# Side-chain changes in a minibinder against an Aeromonas NERD domain-containing protein

The target is a NERD domain-containing protein from Aeromonas.

Target sequence: MQVFLDQLMDRLHRRYTHIFSNYYPAHGSTGFTERNLTNNFVSAMESLYPGTSFSWFEAPICTTDNKHLDAVVFTETEVFFIEAKRFTAPQSKTHSIRNDLERMQSAESQKLIELGLLKPIKRQRYAVVLADVWTETKGKRQIFETWPACLEDESFFYAKTIEFAELPIEGEWKKNYKILVAIKALP

Starting binder sequence: GGRMSLEELKKLTAEFVEIGRAMGEDEEERLESEIYREVRAFVEGFSLEVLKSALEYLEDAMETADDAAFIALSFTYRTVLEVYDFKKMQ

Modelled complex:
């Protein structure tokens, strides 16, 4: 698992290096969105499972309201439940992430997501938290510096930060923009 | 001139800080869009020197801002930074 996740982070970093060599990373609501974080992560993951993985964007996680996961990725042996957040308001976003994680742990929600599987293969379940942050202030720097501990959940077994300061391109944004990943097992 | 342009940006920024104080958390994306549109158009003609001075001002302002002011200041900072970065590439 660790070697795979390290390869995944390298793929994600290379994918973003290509993007940022061609397009400026963010400028408000007209720039890249949380959906772009999700798509880039899912694309990097599927590239490591060619022909044996598939994904479901905006997957319904509750039958009694309109809650959806940003994505689900199925492999032959795993299922990844994925939520993406942009840290514009750090405290409200950490609360939102914890709520999403509680929903992912629900056996009812897991059953809903997995109901349509044609093959009864038992899969190991993982929760993935994706985020981006601009570290121009103390509160946002603290999110980056304490990742994933700022989520107040000790069960994350993998966490990584992706930085762009060393990219051979011009841009002062490279000092501030970070991508954050944290992964935990689900029951 | 440059000094005059920076003082005008400070006034525009103060206006957005007050607008942001009146907004709820669910209005942050709208505030961000309005700031981007207005500030980008305003600073697009600034020299690199004036843009750098603006960034320094905004960095200082964000370090001492309360939570309500910080949101508008950070969106303004990112907008000015974008214009600075694009102009530096030219």
């Amino acid at each position: 698992m660790q070697v795979f996740l390290d390869q995944l982070m390298d793929r994600l970093h290379r994918r973003y290096t290509h993007i940022f060599s061609n397009y400026y990373p963010a400028h408000g609501s007209t720039g890249f969105t949380e959906r772009n974080l999700t798509n880039n992560f899912v694309s990097a993951m599927e590239s490591l499972y060619p022909g044996t993985s598939f994904s479901w964007f905006e997957a319904p996680i509750c039958t009694t309201d309109n809650k959806h996961l940003d994505a689900v990725v199925f492999t032959e042996t795993e299922v990844f439940f994925i939520e993406a957040k942009r840290f514009t308001a750090p405290q409200s976003k950490t609360h939102s992430i914890r709520n999403d994680l509680e929903r992912m742990q629900s056996a009812e929600s897991q059953k809903l997501i997995e109901l349509g599987l044609l093959k009864p293969i038992k899969r190991q379940r993982y929760a993935v938290v994706l985020a981006d942050v601009w570290t121009e202030t103390k509160g946002k720097r603290q999110i980056f510096e304490t990742w994933p501990a700022c989520l107040e959940d000790e069960s994350f077994f993998y966490a990584k930060t992706i930085e762009f300061a060393e990219l051979p391109i011009e841009g002062e944004w490279k000092k501030n923009y970070k991508i954050l990943v944290a992964i935990k097992a689900l029951p | 001139g440059g000094r005059m342009s920076l003082e005008e940006l400070k006034k525009l920024t103060a206006e957005f800080v007050e607008i942001g104080r009146a907004m709820g958390e669910d209005e942050e994306e709208r505030l961000e869009s309005e700031i981007y549109r207005e500030v980008r158009a305003f600073v697009e003609g600034f020299s690199l020197e004036v843009l750098k001075s603006a960034l320094e001002y905004l960095e200082d302002a964000m370090e001492t801002a309360d939570d309500a002011a910080f949101i508008a200041l950070s969106f303004t900072y990112r907008t000015v930074l974008e214009v600075y970065d694009f102009k530096k590439m030219q």

Every structure and every effect on binding described here is a computed prediction, not a measurement.

## Contacts with the target's Tyr24 and Glu136 loops

The first variant makes two changes to the binder, Tyr36→His in helix 2 and Met62→Glu in helix 3. Tyr36 hydrogen-bonds to target His27, while Met62 rests against target Glu136 and Thr137. The pair is thought to leave the binder better able to bind, and both changes are kept.

His36 still touches target His27, without the hydrogen bond, and Glu62 keeps methionine's neighbours despite sharing a negative charge with target Glu136. These contacts don't explain the gain.

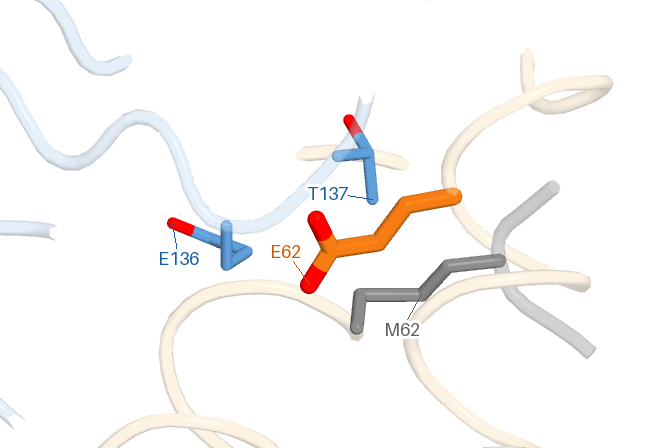
Met62→Glu beside target Glu136 and Thr137, with the old side chain gray, the new one orange and target residues blue. Here and below, any dashes link polar atoms that lie close in one sampled model; a bond that most other predictions lack is treated as absent in the text.

In binder helix 4, Phe86→His replaces a ring that lies against target Tyr24. The change is predicted to leave affinity about the same, so Phe86 stays. Histidine meets the same tyrosine, which suggests that a more polar ring can do this job too.

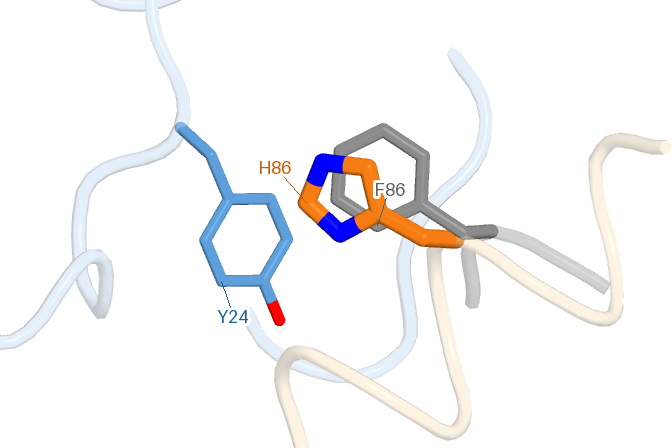
Phe86→His next to target Tyr24.

His36→Glu comes with Glu63→Gly in binder helix 3. His36 touches target His27, while Glu63 sits against target Thr137 and Lys138 and hydrogen-bonds to the Lys138 backbone. With both in place, the binder is expected to fall far short of the best design so far.

No reliable bound arrangement emerges. Glycine cannot make the side-chain hydrogen bond and tends to loosen helices, though either change could be responsible.

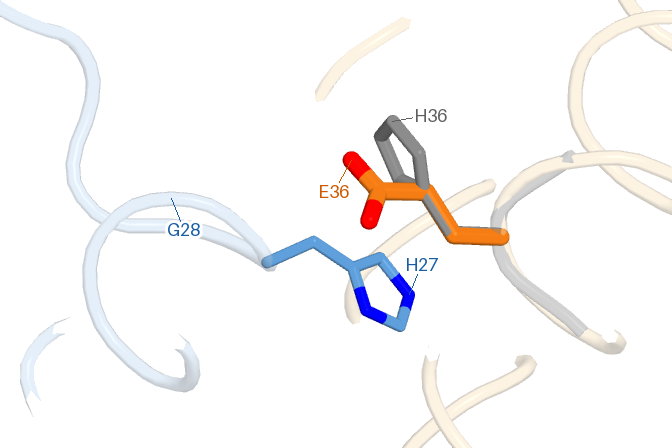
His36→Glu overlaid on the earlier design's pose, with target His27 and Gly28.

## Along binder helix 4 and its junction with helix 3

Ile71→Lys alters a binder residue that only grazes target Thr88 and Ala89, and the accompanying Lys88→Arg alters one that forms a salt bridge with target Glu172. If both are introduced, binding is predicted to weaken, so neither is kept. Arg88 preserves the salt bridge and Lys71 remains at the fringe, so the contacts offer no clear cause.

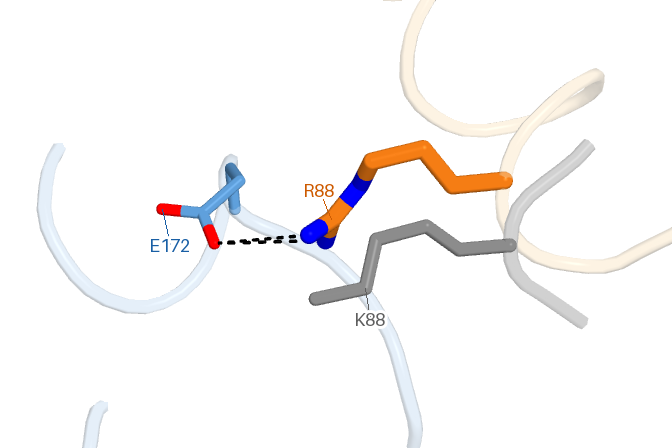
Lys88→Arg beside target Glu172.

Arg78→Ala and Glu82→Asp change binder side chains that lean on target Trp134 and Tyr24, respectively. By prediction, this binder should bind far less avidly than the best design so far. It cannot be placed on the target with any certainty. Both replacements are shorter and may fail to reach their aromatic partners, but their effects can't be separated.

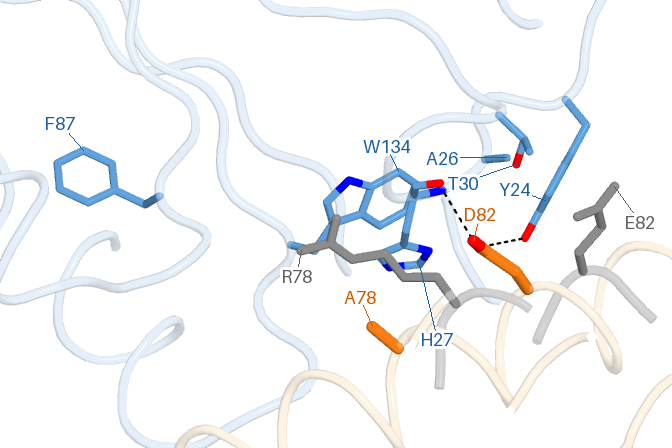
Glu82→Asp and Arg78→Ala with target Tyr24, Ala26, His27, Thr30, Phe87 and Trp134.

The next variant combines Glu63→Asp with Ser74→Asp. Binder Glu63 holds the backbone of target Lys138, and Ser74 just brushes target Glu136. The variant is thought to leave the binder about as able to bind as before, and it is not adopted.

Asp63 keeps the backbone hydrogen bond, and Asp74 makes one to target Thr135. Other contacts come and go, possibly cancelling out. Either acidic side chain appears able to serve at position 63.

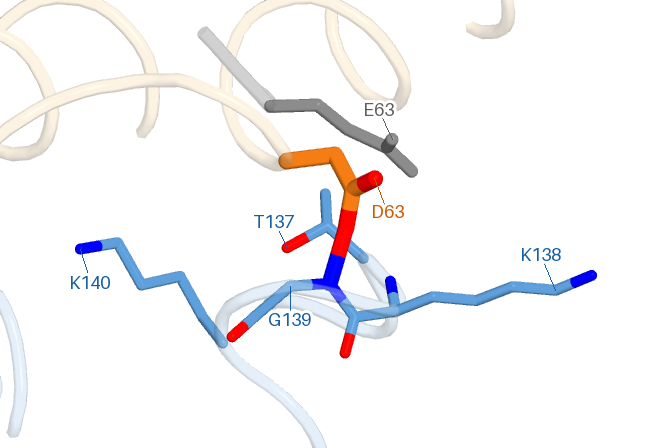
Glu63→Asp with target Thr137, Lys138, Gly139 and Lys140.

Asp67→Glu lengthens a side chain early in binder helix 4 that scarcely reaches target Ala89 and Gln91. The change boosts predicted affinity and is carried forward.

Glu67 now rests on both residues and hydrogen-bonds to the backbone of target Gln91 and Ser92. These lie in the first turn of a helix, where free backbone NH groups welcome a negative charge. The extra methylene probably brings the carboxylate within range. Binder Glu28 also gains a salt bridge to target Lys93.

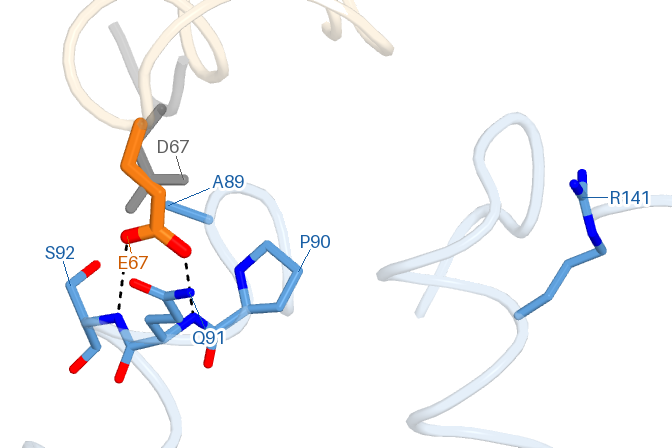
Asp67→Glu with target Ala89, Pro90, Gln91, Ser92 and Arg141.

Phe86→Ala puts a methyl group where the binder's ring meets target Tyr24. With alanine in place, the modelled binder underperforms the best design so far by a wide margin. Ala86 makes no consistent contact with the target. Since histidine is tolerated here, the likely requirement is a side chain large enough to lie against the tyrosine.

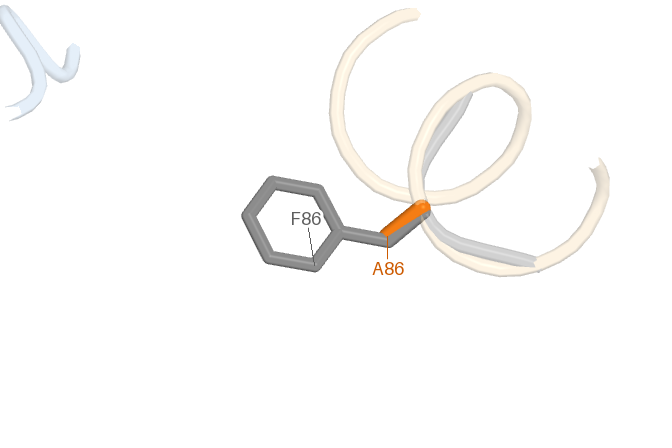
Phe86→Ala, with the earlier binder overlaid on the new pose.

## Facing the target helices at Gln91 and Lys138

Glu63→Leu is paired with Glu67→Ser. Binder Glu63 bonds to the target's Lys138 backbone and here also forms a salt bridge with target Arg141, while Glu67 bonds to the backbone of target Gln91 and Ser92. If both changes go in, binding is expected to weaken sharply.

The complex has no dependable predicted structure. Leucine's side chain cannot hydrogen-bond and serine is probably too short, so two anchors may be lost together.

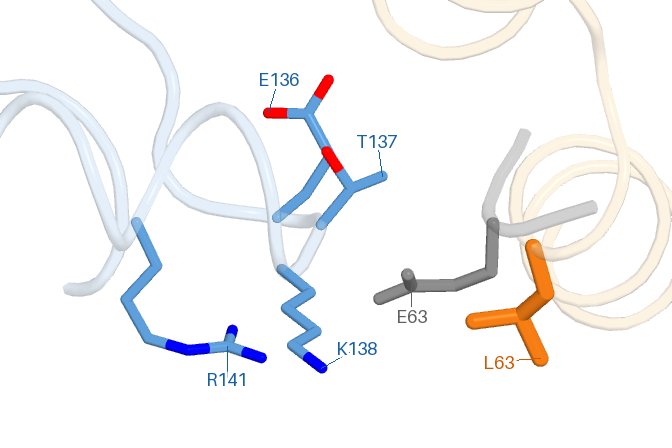
Glu63→Leu with target Glu136, Thr137, Lys138 and Arg141.

Glu62→Arg and Glu82→Lys reverse two binder charges. Glu62 lies against target Glu136 and Thr137 and pairs with target Lys140, while Glu82 touches target Tyr24. This binder should, as modelled, bind much less avidly than the best design so far.

Its position on the target is unresolved. Repulsion between Arg62 and target Lys140 is plausible, but Lys82 may contribute as well.

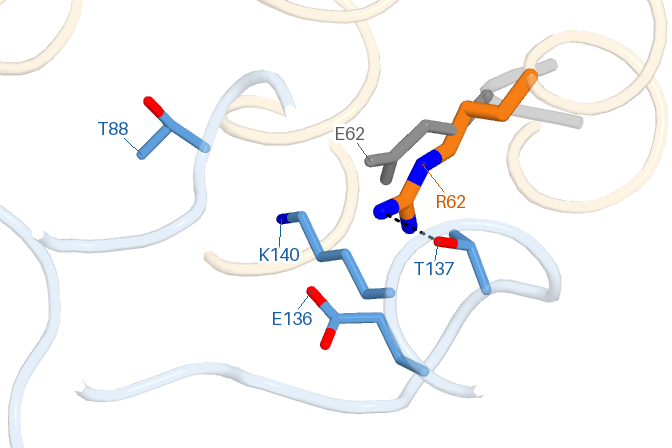
Glu62→Arg with target Thr88, Glu136, Thr137 and Lys140.

Glu67→Arg comes with Ser74→Ile. Binder Glu67 engages the backbone of target Gln91 and Ser92, and Ser74 now hydrogen-bonds to target Lys140. The variant is thought to leave the binder far less able to bind, and it is set aside.

No convincing complex forms in the prediction. Arginine should suit the positive end of a helix poorly, and isoleucine lacks serine's hydroxyl, so both are suspects.

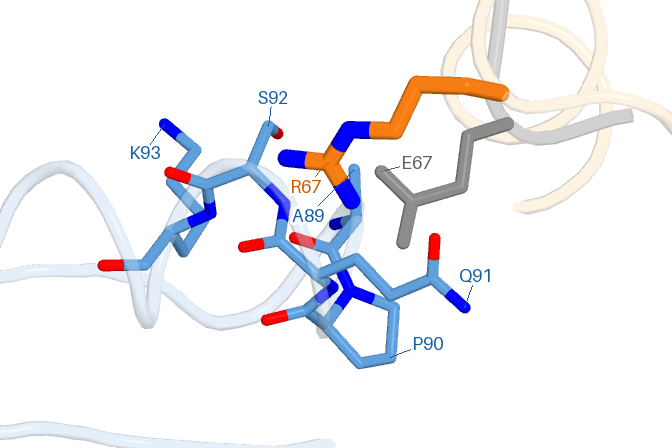
Glu67→Arg overlaid on the earlier design's pose, with target Ala89, Pro90, Gln91, Ser92 and Lys93.

## Around target Trp134, Glu172 and Thr137

Tyr77→Trp changes a residue midway along binder helix 4 that touches target Glu136 and hydrogen-bonds to target Asn176. The change raises computed affinity, and Trp77 joins the design.

The indole lies against target Trp134 as well as Glu136 and Asn176. Its broader surface probably more than repays the lost hydrogen bond, which may be worth little if water can take the hydroxyl's place.

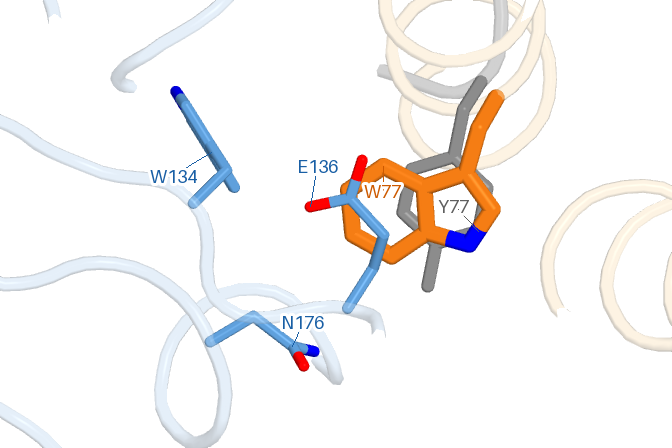
Tyr77→Trp with target Trp134, Glu136 and Asn176.

Further along that helix is Asp85→Leu. Binder Asp85 nestles against target Gly171 and hydrogen-bonds to target Tyr24 and the backbone of Glu172 and Trp173. With leucine in place, the binder is predicted to do far worse than the best design so far.

There is no trustworthy bound structure to inspect. Leucine is branched much like aspartate, so the likely problem is losing the carboxylate, which caps the start of another target helix.

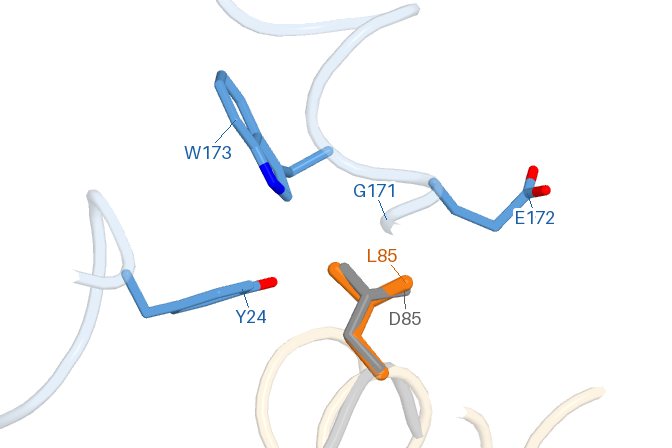
Asp85→Leu overlaid on the earlier design's pose, with target Tyr24, Gly171, Glu172 and Trp173.

Back in binder helix 3, Glu63→Phe replaces the residue that touches target Thr137 and bonds to the Lys138 backbone. If it is introduced, modelled binding drops steeply, and the binder's placement becomes uncertain.

This single change shows that position 63 matters in its own right. A need for a carboxylate would fit the aspartate, glycine and leucine variants too.

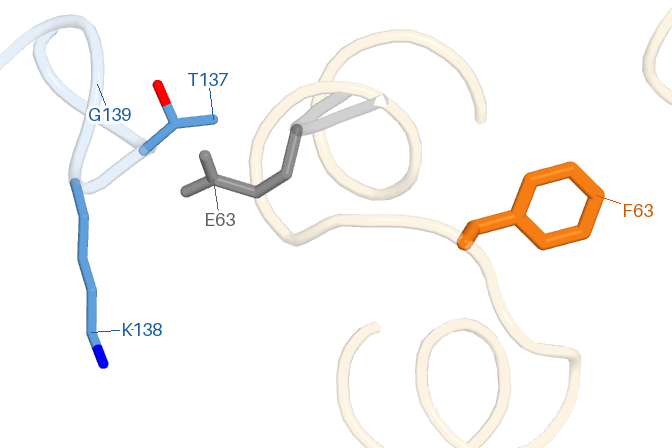
Glu63→Phe overlaid on the earlier design's pose, with target Thr137, Lys138 and Gly139.

## Across the target's Ala26, Thr88 and Thr137 loops

Ile71→Thr and Glu82→Gln both fall in binder helix 4. At this stage Ile71 touches target Ala89, while Glu82 lies against target Tyr24 and hydrogen-bonds to His27. The binder with both is expected to bind more avidly than the best design so far, and both are kept.

Thr71 settles against target Thr88. Gln82 stays on target Tyr24 and bonds to the Ala26 backbone, perhaps because an amide can donate a hydrogen bond where a carboxylate cannot. Binder Glu25, Glu29 and Glu32 also gain polar contacts with target Ser92, Arg35 and Thr30, respectively. Neither change can be credited alone.

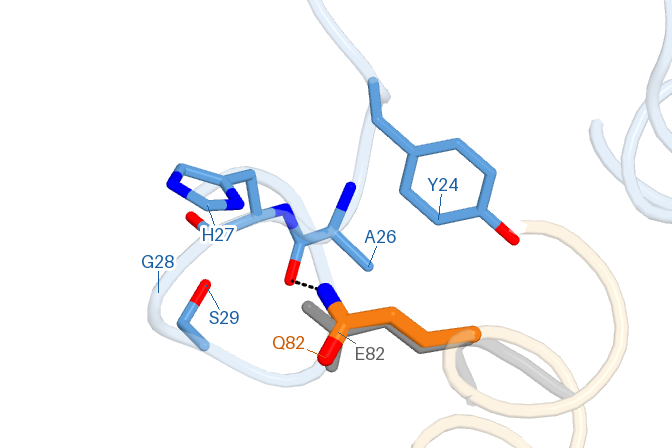
Glu82→Gln with target Tyr24, Ala26, His27, Gly28 and Ser29.

Glu67→Lys and Gln82→Tyr replace binder residues that bond to target backbone, the first at Gln91 and Ser92 and the second at Ala26. Together they compromise predicted affinity and are not kept.

Lys67 only skims target Ser92, and Tyr82 rests on target Tyr24 and His27 without the backbone bond. Binder Glu32 also loses its hydrogen bonds to target Thr30. The tyrosine's packing probably cannot make up for these losses.

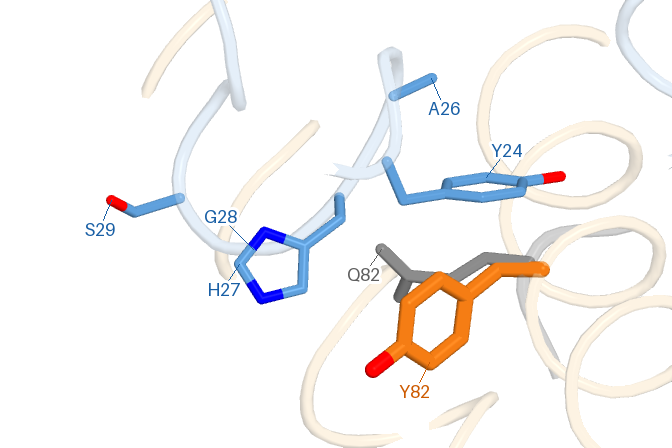
Gln82→Tyr with target Tyr24, Ala26, His27, Gly28 and Ser29.

Glu63→Tyr and Glu67→Ser change the binder glutamates that hold the target backbone at Lys138 and at Gln91 and Ser92. With both in place, the binder is computed to trail the best design so far by a long way.

Neither new residue keeps a stable contact, and the salt bridge from binder Glu29 to target Arg35 disappears. This again suggests that these helix starts prefer acidic partners.

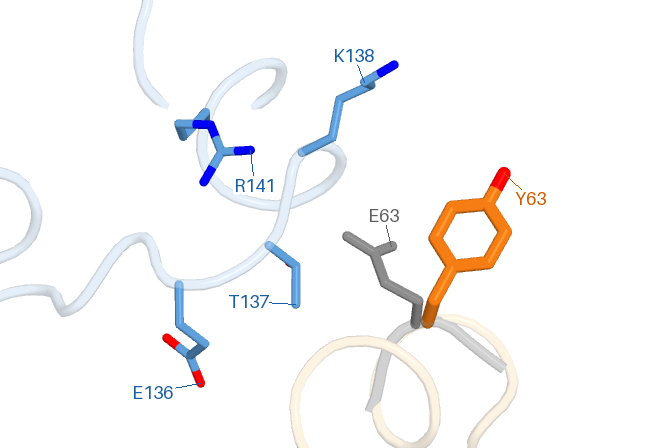
Glu63→Tyr with target Glu136, Thr137, Lys138 and Arg141.

## The whole interface

The best design overall carries Tyr36→His, Met62→Glu, Asp67→Glu, Ile71→Thr, Tyr77→Trp and Glu82→Gln. It is predicted to bind far better than the starting design, with a confidently modelled interface.

Final binder sequence: GGRMSLEELKKLTAEFVEIGRAMGEDEEERLESEIHREVRAFVEGFSLEVLKSALEYLEDAEETADEAAFTALSFTWRTVLQVYDFKKMQ

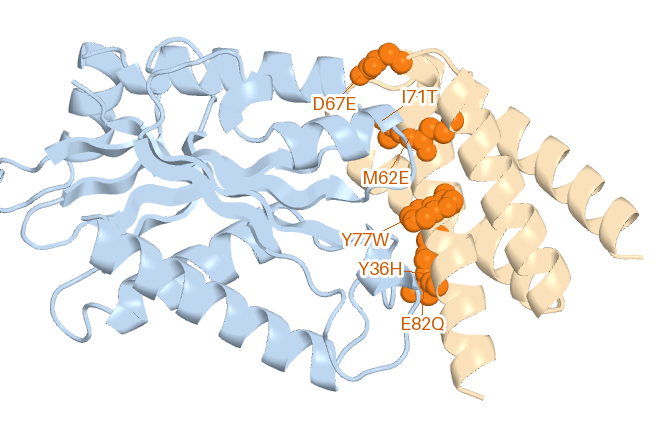
The final complex, with the target pale blue, the binder pale orange and side chains that differ from the start as orange spheres.

Above all, the predictions favor acidic side chains that reach the backbone where target helices begin. Binder Glu63 meets target Lys138, Glu67 meets target Gln91 and Ser92, and Asp85 meets target Glu172 and Trp173. Length matters differently from site to site: aspartate seems adequate at 63, while 67 does better with glutamate.

They also favor rings against the target's aromatic residues, with tryptophan at binder position 77 beside target Trp134, and phenylalanine or histidine at 86 beside target Tyr24. Binder His36, Glu62, Thr71 and Gln82 are supported only as pairs, and the case for keeping Arg78 and a small polar residue at 74 likewise rests on double changes.

The predictions argue most clearly against hydrophobic replacements at binder positions 63 and 85 and against trimming 86 to alanine. Positive charges at 62, 67, 71 and 82 also look best avoided, although each appears only alongside a second change.